Nanobody design against a DUF370 domain-containing protein

The target is a DUF370 domain-containing protein from Bacillota, or possibly one domain of it: MFLHLGGSTVVEGKKIIAILNLEKGSAFKNLLNNNQNKKVEDVSEGKPKALVLTDDRIYITPISSLTLNKRAKEFFLL

The starting nanobody, numbered sequentially like the target rather than by an antibody scheme: QVQLVESGGGLVQPRGSLRLSCAASGFVDDILQMSWYRQAPGKEREMVSTILMFADVPNYSDSVKGRFTISRDNAKNTVYLHMNSLKPEDTAVYYCNAFYDGKSPWGQGTQVTVSS

The predicted pose of the binder on its target:
């Protein structure tokens, strides 16, 4: 099952560890400090709304964390 | 709480180069992204380039790819826009923007004029 993050970028749902809201707060700082060994792939095109942590990298996406969480739940129900 | 000051604008001939600077002060550790926008007379403000502060990942609009480069100096909390191969169409006020905690403060802008 794949989750679209913007453009042609997709991630296997089972690889997703966390989805973080970037539109408010500063919790991304702690997440980044704890995951300094992971590459960052920015697909937000200047509109960062959510951070998606996976087992091998971090994605910055223009799709909101609320939308991504809803889509991820729908995949698991199917 | 974040203050932005742009500098480095001016008059330049076509195919010339300029370097713009944006100095950030205040709560700079919380900045997720810094960006350059521009606004020509009678037009809407448009994105030129962005950079994620924690990973040095740049983005560019199609109109400036290959000609402009964004970079930063973390020691000085400063972001640069290196503009090469300038065209009359690049004439605009260039604004620095910082995105942090749902807020997007702007600098005052710096004028870039490319003679036609």
């Amino acid at each position: 099952m794949f989750l679209h993050l913007g453009g042609s970028t997709v991630v296997e749902g089972k690889k997703i560890i966390a989805i973080l809201n970037l539109e408010k707060g500063s919790a991304f700082k702690n997440l980044l400090n704890n995951n300094q060994n992971k590459k960052v792939e920015d697909v937000s095109e200047g509109k960062p709304k959510a951070l998606v942590l996976t087992d091998d990298r971090i994605y910055i996406t223009p799709i909101s964390s609320l939308t991504l969480n809803k889509r991820a739940k729908e995949f698991f129900l199917l | 709480q974040v203050q932005l000051v742009e500098s480095g604008g001016g008059l330049v001939q076509p195919r010339g180069s300029l370097r713009l600077s944006c100095a950030a002060s205040g709560f700079v550790d919380d900045i997720l992204q810094m960006s350059w926008y521009r606004q020509a007379p009678g037009k809407e403000r448009e994105m030129v380039s962005t950079i994620l502060m924690f990973a040095d990942v740049p983005n560019y609009s199609d109109s400036v790819k290959g000609r402009f480069t964004i970079s930063r100096d973390n020691a000085k909390n400063t972001v640069y826009l290196h503009m090469n191969s300038l065209k009359p169409e690049d004439t605009a006020v260039y604004y620095c923007n910082a995105f942090y905690d749902g807020k997007s403060p702007w600098g005052q802008g710096t004028q870039v004029t490319v003679s036609s």

All structures and binding effects described here come from computation, and none has been measured.

Step 1. The change V57R, in CDR2 of the nanobody, brings a large predicted loss of affinity. In the starting design, our first baseline, V57 rests against D42 on a strand of the target. An arginine might be expected to pair with that aspartate, but the variant has no reliable pose on the target. A long, charged side chain may simply be too big for the space. The baseline keeps V57.

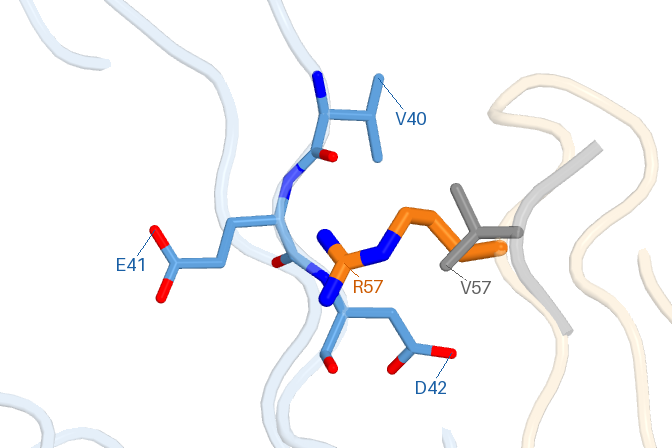
V57R near target V40, E41 and D42, with the variant laid onto the earlier pose; the old side chain is gray, the new one orange and the target's residues blue. Each close-up shows one of several predicted models, with close polar atoms joined by dashes; only those that persist from model to model count as bonds in the text.

Step 2. With G102I in CDR3, predicted affinity is much lower. The nanobody's G102 makes a backbone-to-backbone hydrogen bond with target E23, and the isoleucine variant cannot be placed with confidence. Isoleucine restricts the backbone and puts a branched, greasy group beside a charged residue, either of which could be the trouble. The change is dropped.

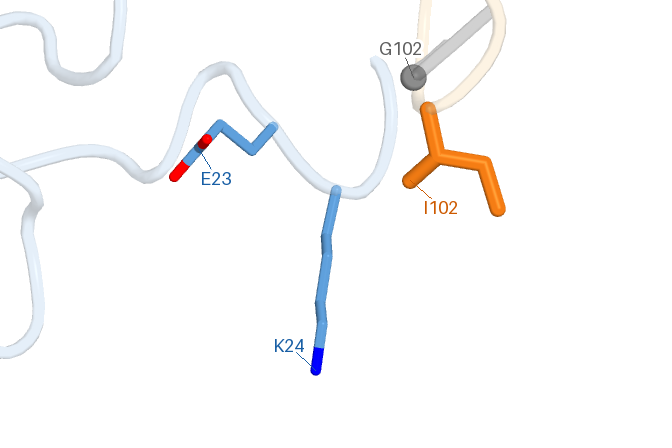
G102I beside target E23 and K24.

Step 3. The combination D30E+N59K+F99Y is predicted to bind more weakly. It touches every CDR: in the baseline, D30 forms a salt bridge with target K29, N59 hydrogen-bonds to target D42, and F99 lies against target P48. The variant's pose is too uncertain to show what becomes of these contacts. Because the changes arrive together, we cannot blame any one of them, and the baseline stands.

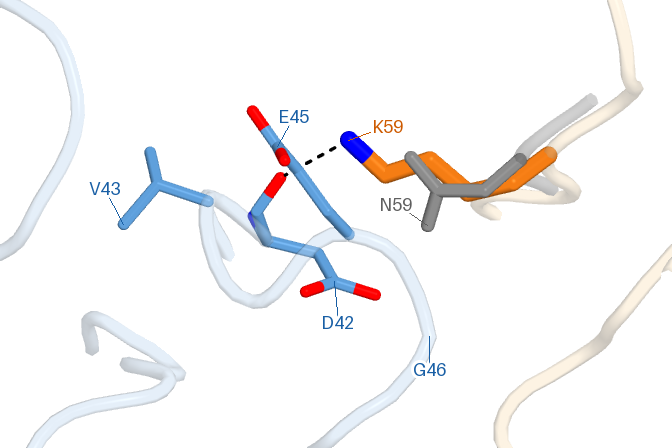
N59K with target D42, V43, E45 and G46.

Step 4. L52Y+A55S+G102L makes the modelled interaction much weaker, and no dependable pose emerges. In the baseline, CDR2 residues L52 and A55 sit on the target's strands, L52 against D42 and I60, and A55 against V40. Tyrosine adds bulk, serine adds polarity at a nonpolar contact, and leucine again puts a hydrophobic group at 102, by target E23. Any of these could contribute, and none is kept.

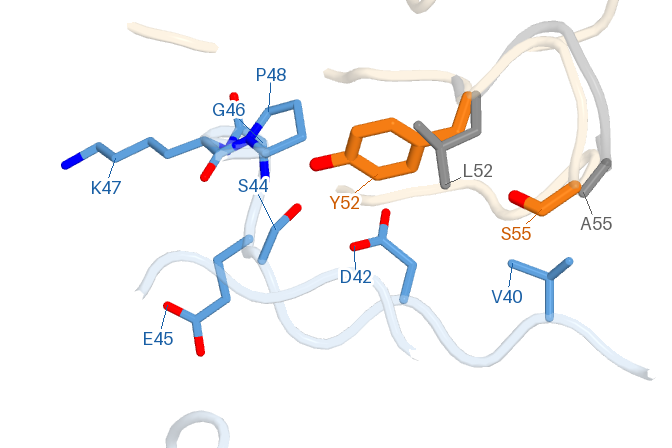
L52Y and A55S, laid onto the earlier pose, near target V40, D42 and the stretch from S44 to P48.

Step 5. D30E+Q33S+G102D gives a predicted gain, and the pose shifts. In CDR1, Q33 leaned on target G46 and P48; the shorter S33 keeps P48 and hydrogen-bonds to the G46 backbone. E30 has no steady contact in place of the salt bridge to target K29, and D102 trades the backbone bond to target E23 for a glancing contact with K49. Elsewhere, nanobody M47, F54 and V57 pick up target E45, L22 and V40 respectively, while nanobody L32 leaves target F28 and P48, and T50 leaves G46. A small hydrogen-bonding residue plausibly suits the exposed backbone of the target's loop, but the credit belongs to the whole set. This variant becomes the baseline.

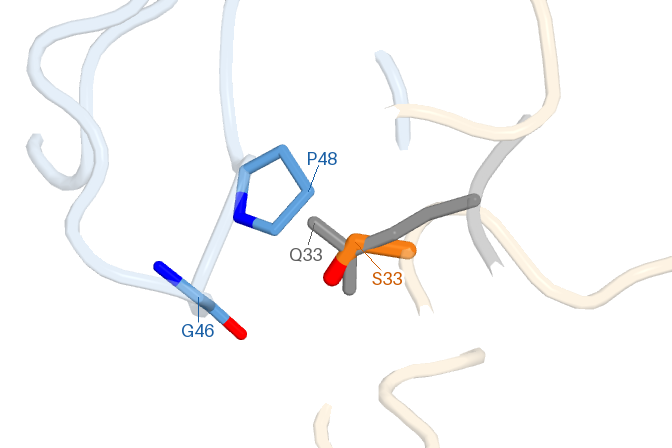
Q33S against target G46 and P48.

Step 6. Reversing a charge in CDR3 with D102R produces a large predicted loss. The baseline's D102 only brushes target K49, yet the arginine variant has no trustworthy pose. Arginine could be repelled by that lysine, or its size could be the problem, as the isoleucine result also allows. D102 stays.

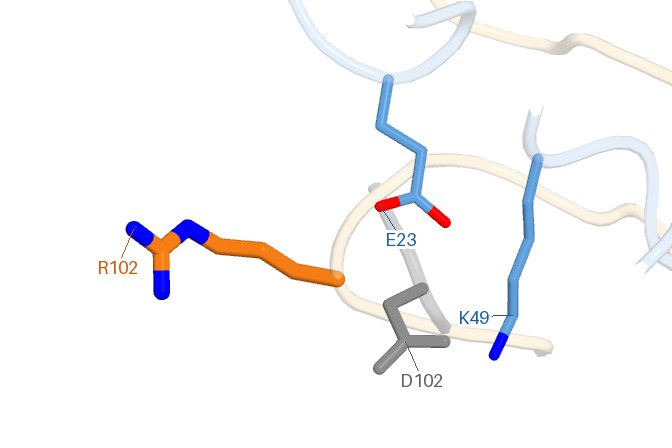
D102R, laid onto the earlier pose, with target E23 and K49.

Step 7. V57A is predicted to bind more tightly. Alanine keeps the contact that valine makes with target V40, and the nearby nanobody A55 now settles against V40 too. Trimming the side chain probably lets CDR2 sit closer to the target's strand, which would also fit the loss with arginine in step 1. A57 joins the baseline.

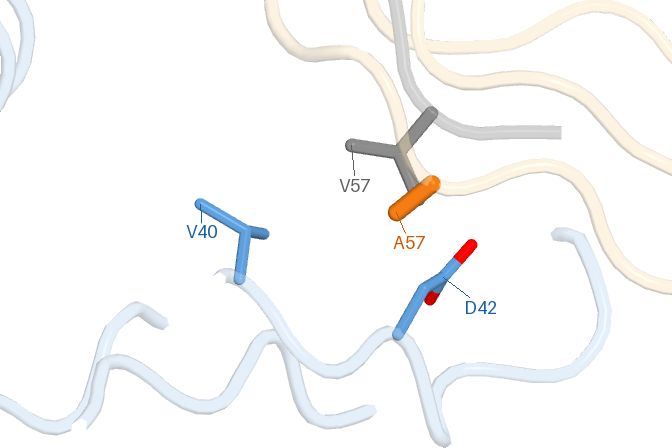
V57A next to target V40 and D42.

Step 8. With N59K alone, the modelled interaction gets stronger. The nanobody's N59 hydrogen-bonds to the backbone of target D42, whereas K59 lies against that residue. A positive charge should suit this acidic stretch, although no salt bridge appears, so the electrostatic explanation is an inference. The same change was part of the loss in step 3, with other partners and an earlier baseline: a combination says little about its individual members. K59 is carried forward.

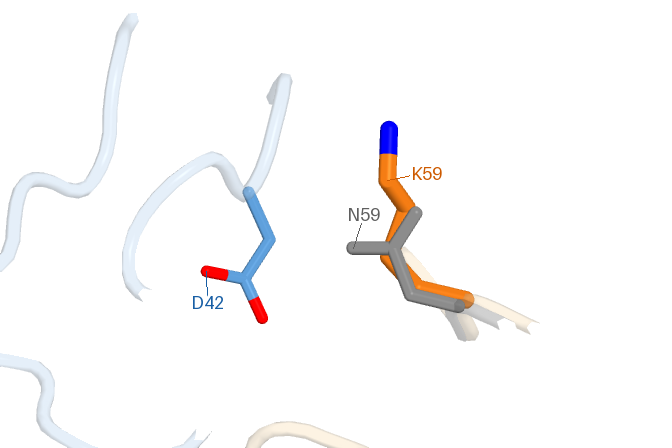
N59K alongside target D42.

Step 9. Predicted affinity is far lower with S33E in CDR1. Like serine, glutamate hydrogen-bonds to the backbone of target G46 and touches P48, but it also brings a negative charge close to target D42. Nanobody M47 loses its contact with target E45, and F99 its contact with K49, while D102 is no longer near the like-charged E23. Repulsion from D42 is a likely cause, and keeping the hydrogen bond does not make up for it. The baseline retains S33.

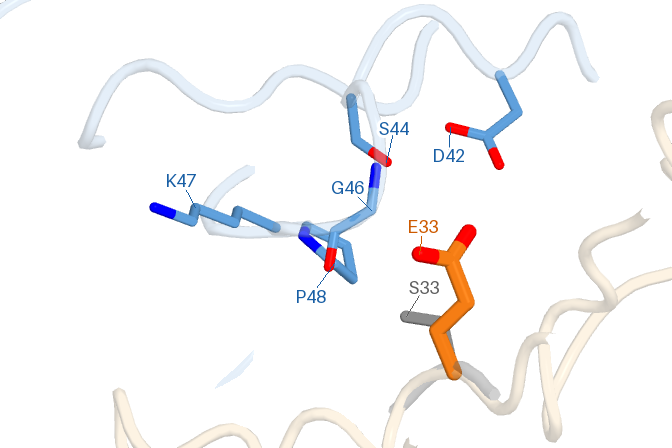
S33E among target D42, S44, G46, K47 and P48.

Step 10. L52D in CDR2 also changes a neutral residue to an acidic one, and the predicted loss is large. The baseline's L52 nestles against target D42, P48 and I60; the variant finds no convincing pose. Aspartate would give up the hydrophobic contact and place a partly buried charge beside another aspartate. L52 remains.

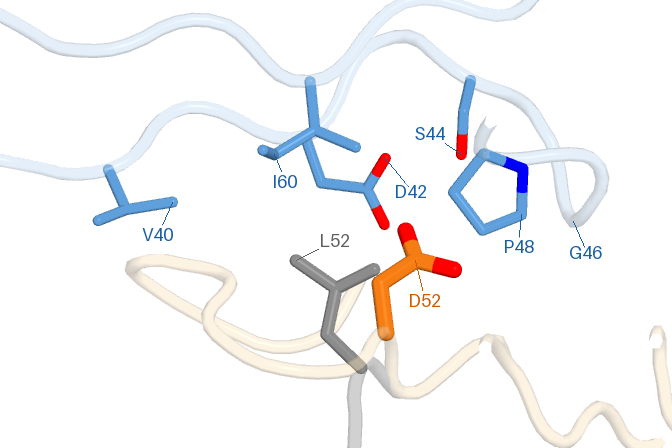
L52D, laid onto the earlier pose, near target V40, D42, P48 and I60.

Step 11. D56N leaves predicted affinity about the same. Although position 56 lies in CDR2 between residues that touch the target, neither aspartate nor asparagine makes a lasting contact there. Removing a charge seems to matter little when the side chain is not engaged. With no clear gain, the baseline keeps D56.

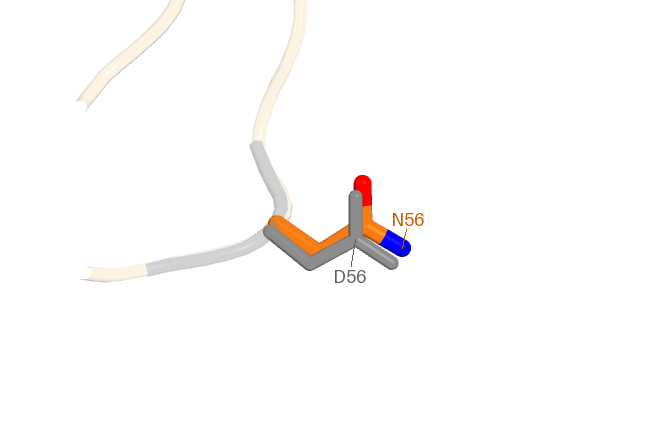
D56N, with no target residue close enough to be drawn.

Step 12. S33D+S35N+F99I is predicted to bind much more weakly, with no well-defined pose. All of these nanobody positions face the same target loop: S33 bonds to the G46 backbone, S35 grazes G46, and F99 lies along K47, P48 and K49. An acid at 33 recalls step 9, asparagine may crowd the loop, and isoleucine lacks the flat ring of phenylalanine. Their effects cannot be separated, and the set is discarded.

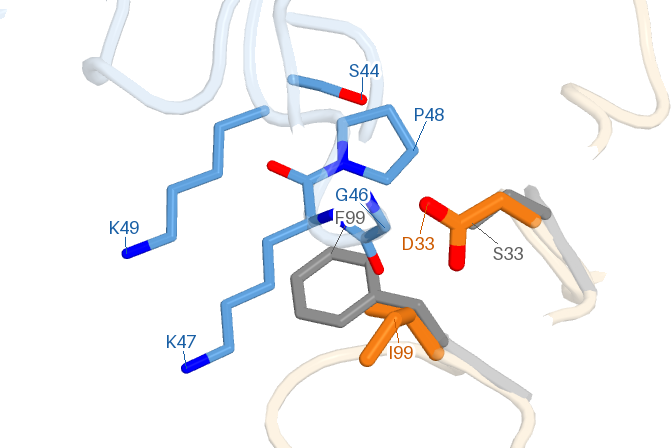
F99I and S33D, laid onto the earlier pose, with target S44 and G46 through K49.

Step 13. F99V on its own makes the modelled interaction far weaker. The CDR3 phenylalanine spans target K47, P48 and K49, and with valine the pose becomes uncertain. Aromatic rings stack well on proline and on the hydrocarbon part of lysine. Valine is hydrophobic too, but probably too short to cover that surface. F99 is retained.

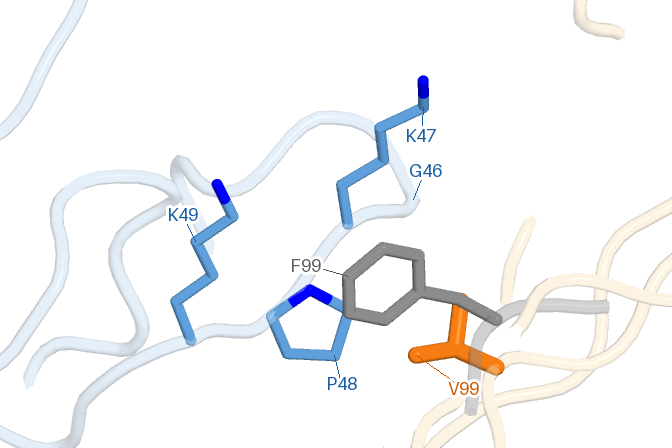
F99V by target G46, K47, P48 and K49.

Step 14. For F99Y, predicted affinity is essentially unchanged. Tyrosine stays on target K47 and P48, leaves K49, and reaches G46 and E23, making a hydrogen bond with the latter. The backbone of nanobody D102 also bonds to E23. New hydrogen bonds need not bring a net gain, since polar groups must give up water to form them. Read with step 13, this suggests that the ring is what matters. The baseline stays with F99.

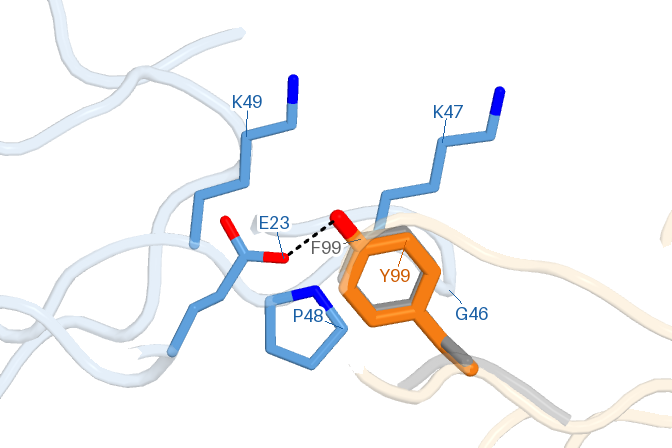
F99Y with target E23 and G46 through K49.

Step 15. The change L32F in the nanobody's CDR1 leads to a large predicted loss. Leucine rests on L22 in a helix of the target. The phenylalanine variant adopts a different pose, with F32 against target I16, I17, A18, I19 and N69. These contacts belong to another binding arrangement and do not extend the old one. The ring may not fit beside L22, and the leucine is kept.

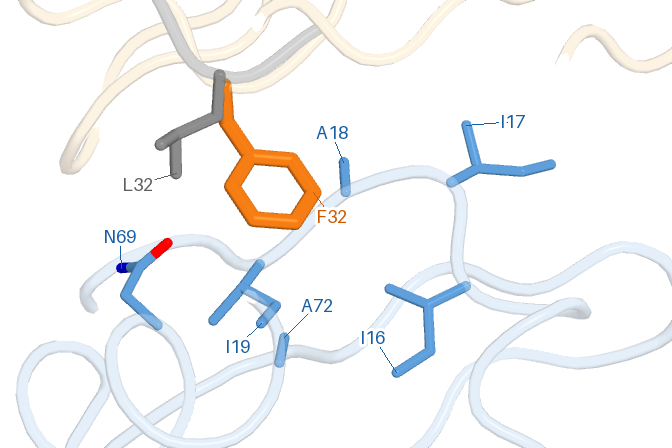
L32F, with the old binder laid onto the new pose, near target I16 through I19, N69 and A72.

Step 16. With F54H in CDR2, predicted affinity is lower. F54 sits in a hydrophobic patch formed by target L22, F28, L32 and I60. Histidine keeps F28 and touches K29 but loses the rest, while the nanobody's own L32 gains a contact with target F28. The smaller, more polar ring appears to be a poorer match for this greasy surface, so F54 stays.

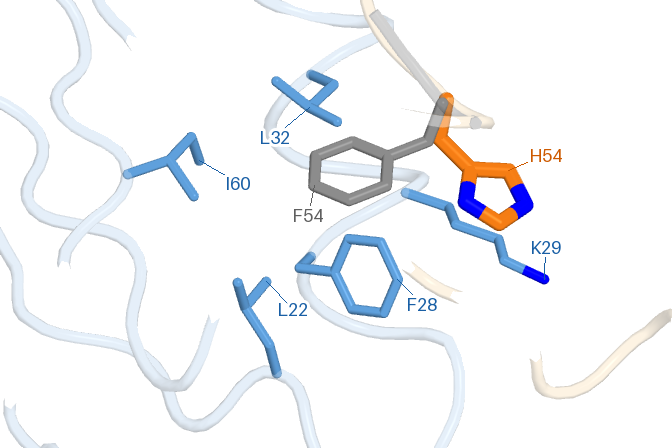
F54H among target L22, F28, K29, L32 and I60.

Step 17. S33Y is predicted to bind far more weakly. Serine in CDR1 tucks against target P48 and bonds to the G46 backbone, whereas the tyrosine variant yields no reliable pose. Glutamine was accommodated here in the starting design, but a broad, rigid ring probably cannot fit against the loop. The change is not taken up.

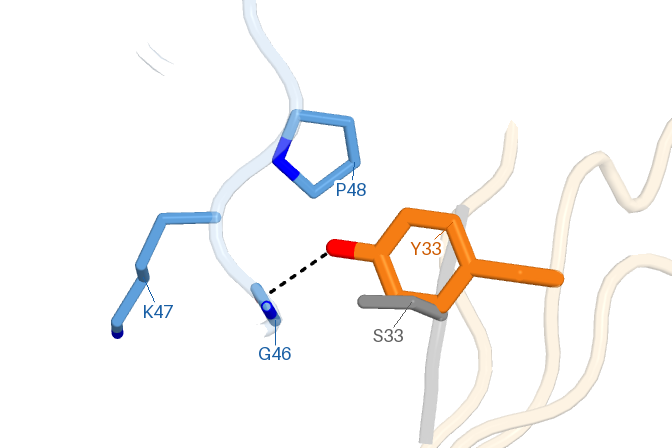
S33Y beside target G46, K47 and P48.

Step 18. A57Y in CDR2 results in a large predicted loss. Alanine touches only target V40, and tyrosine extends across V40, E41 and D42. Meanwhile nanobody A55 loses V40 and K59 loses D42. The big side chain seems to make its own contacts by holding its neighbours off the strand, in keeping with the arginine and alanine results. A57 is kept.

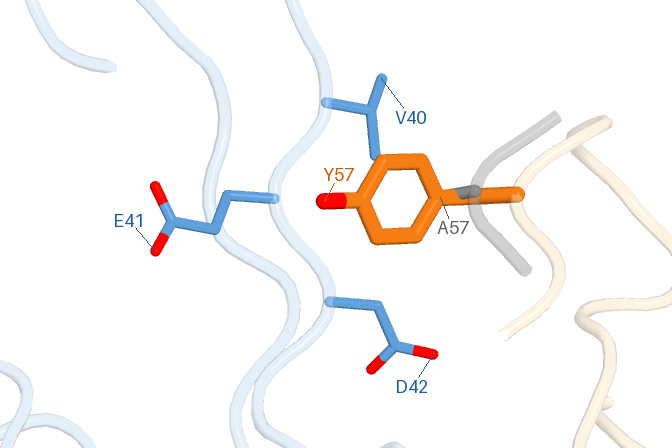
A57Y along target V40, E41 and D42.

The best design is the baseline from step 8, which carries D30E+Q33S+V57A+N59K+G102D. Its predicted affinity is much higher than that of the start, and its interface is modelled with confidence.

Its sequence is: QVQLVESGGGLVQPRGSLRLSCAASGFVDEILSMSWYRQAPGKEREMVSTILMFADAPKYSDSVKGRFTISRDNAKNTVYLHMNSLKPEDTAVYYCNAFYDDKSPWGQGTQVTVSS

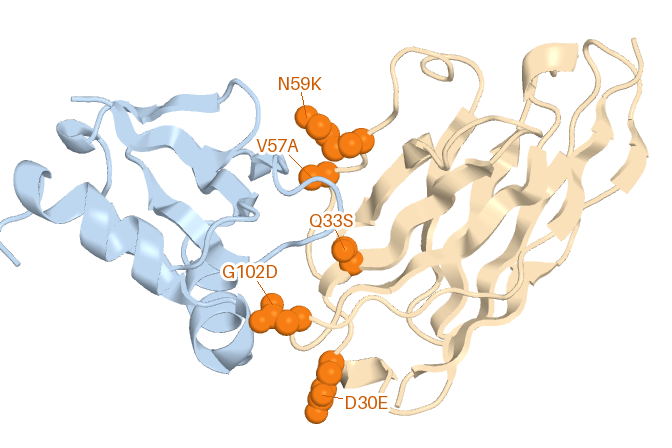
The whole final complex, with the target pale blue, the nanobody pale orange and the side chains that differ from the start as orange spheres.

On the target's hydrophobic surface, the predictions favor well-fitted nonpolar side chains. Nanobody F54 covers target L22, F28, L32 and I60, nanobody L32 rests on L22, and L52 lies between D42, P48 and I60. Along the target's strand they favor small residues, with A55 and A57 against V40, and a lysine at 59 beside D42.

At the target loop from E45 to K49, the predictions favor a small, neutral hydrogen-bonding residue at nanobody position 33 and an aromatic ring at 99, either phenylalanine or tyrosine. Framework M47 adds a contact with target E45. Nanobody D102 forms a salt bridge with K49 in the final model, despite lying close to E23, but it arrived together with S33 and E30, so their separate contributions are unknown.

The predictions disfavor acidic side chains at nanobody positions 33 and 52, near target D42, and bulky replacements at 32, 33, 57 and 102. They also disfavor swapping the ring at 99 for a short aliphatic group, or making the ring at 54 more polar. Overall, they favor close fit and compatible charge over adding bulk to reach more of the target.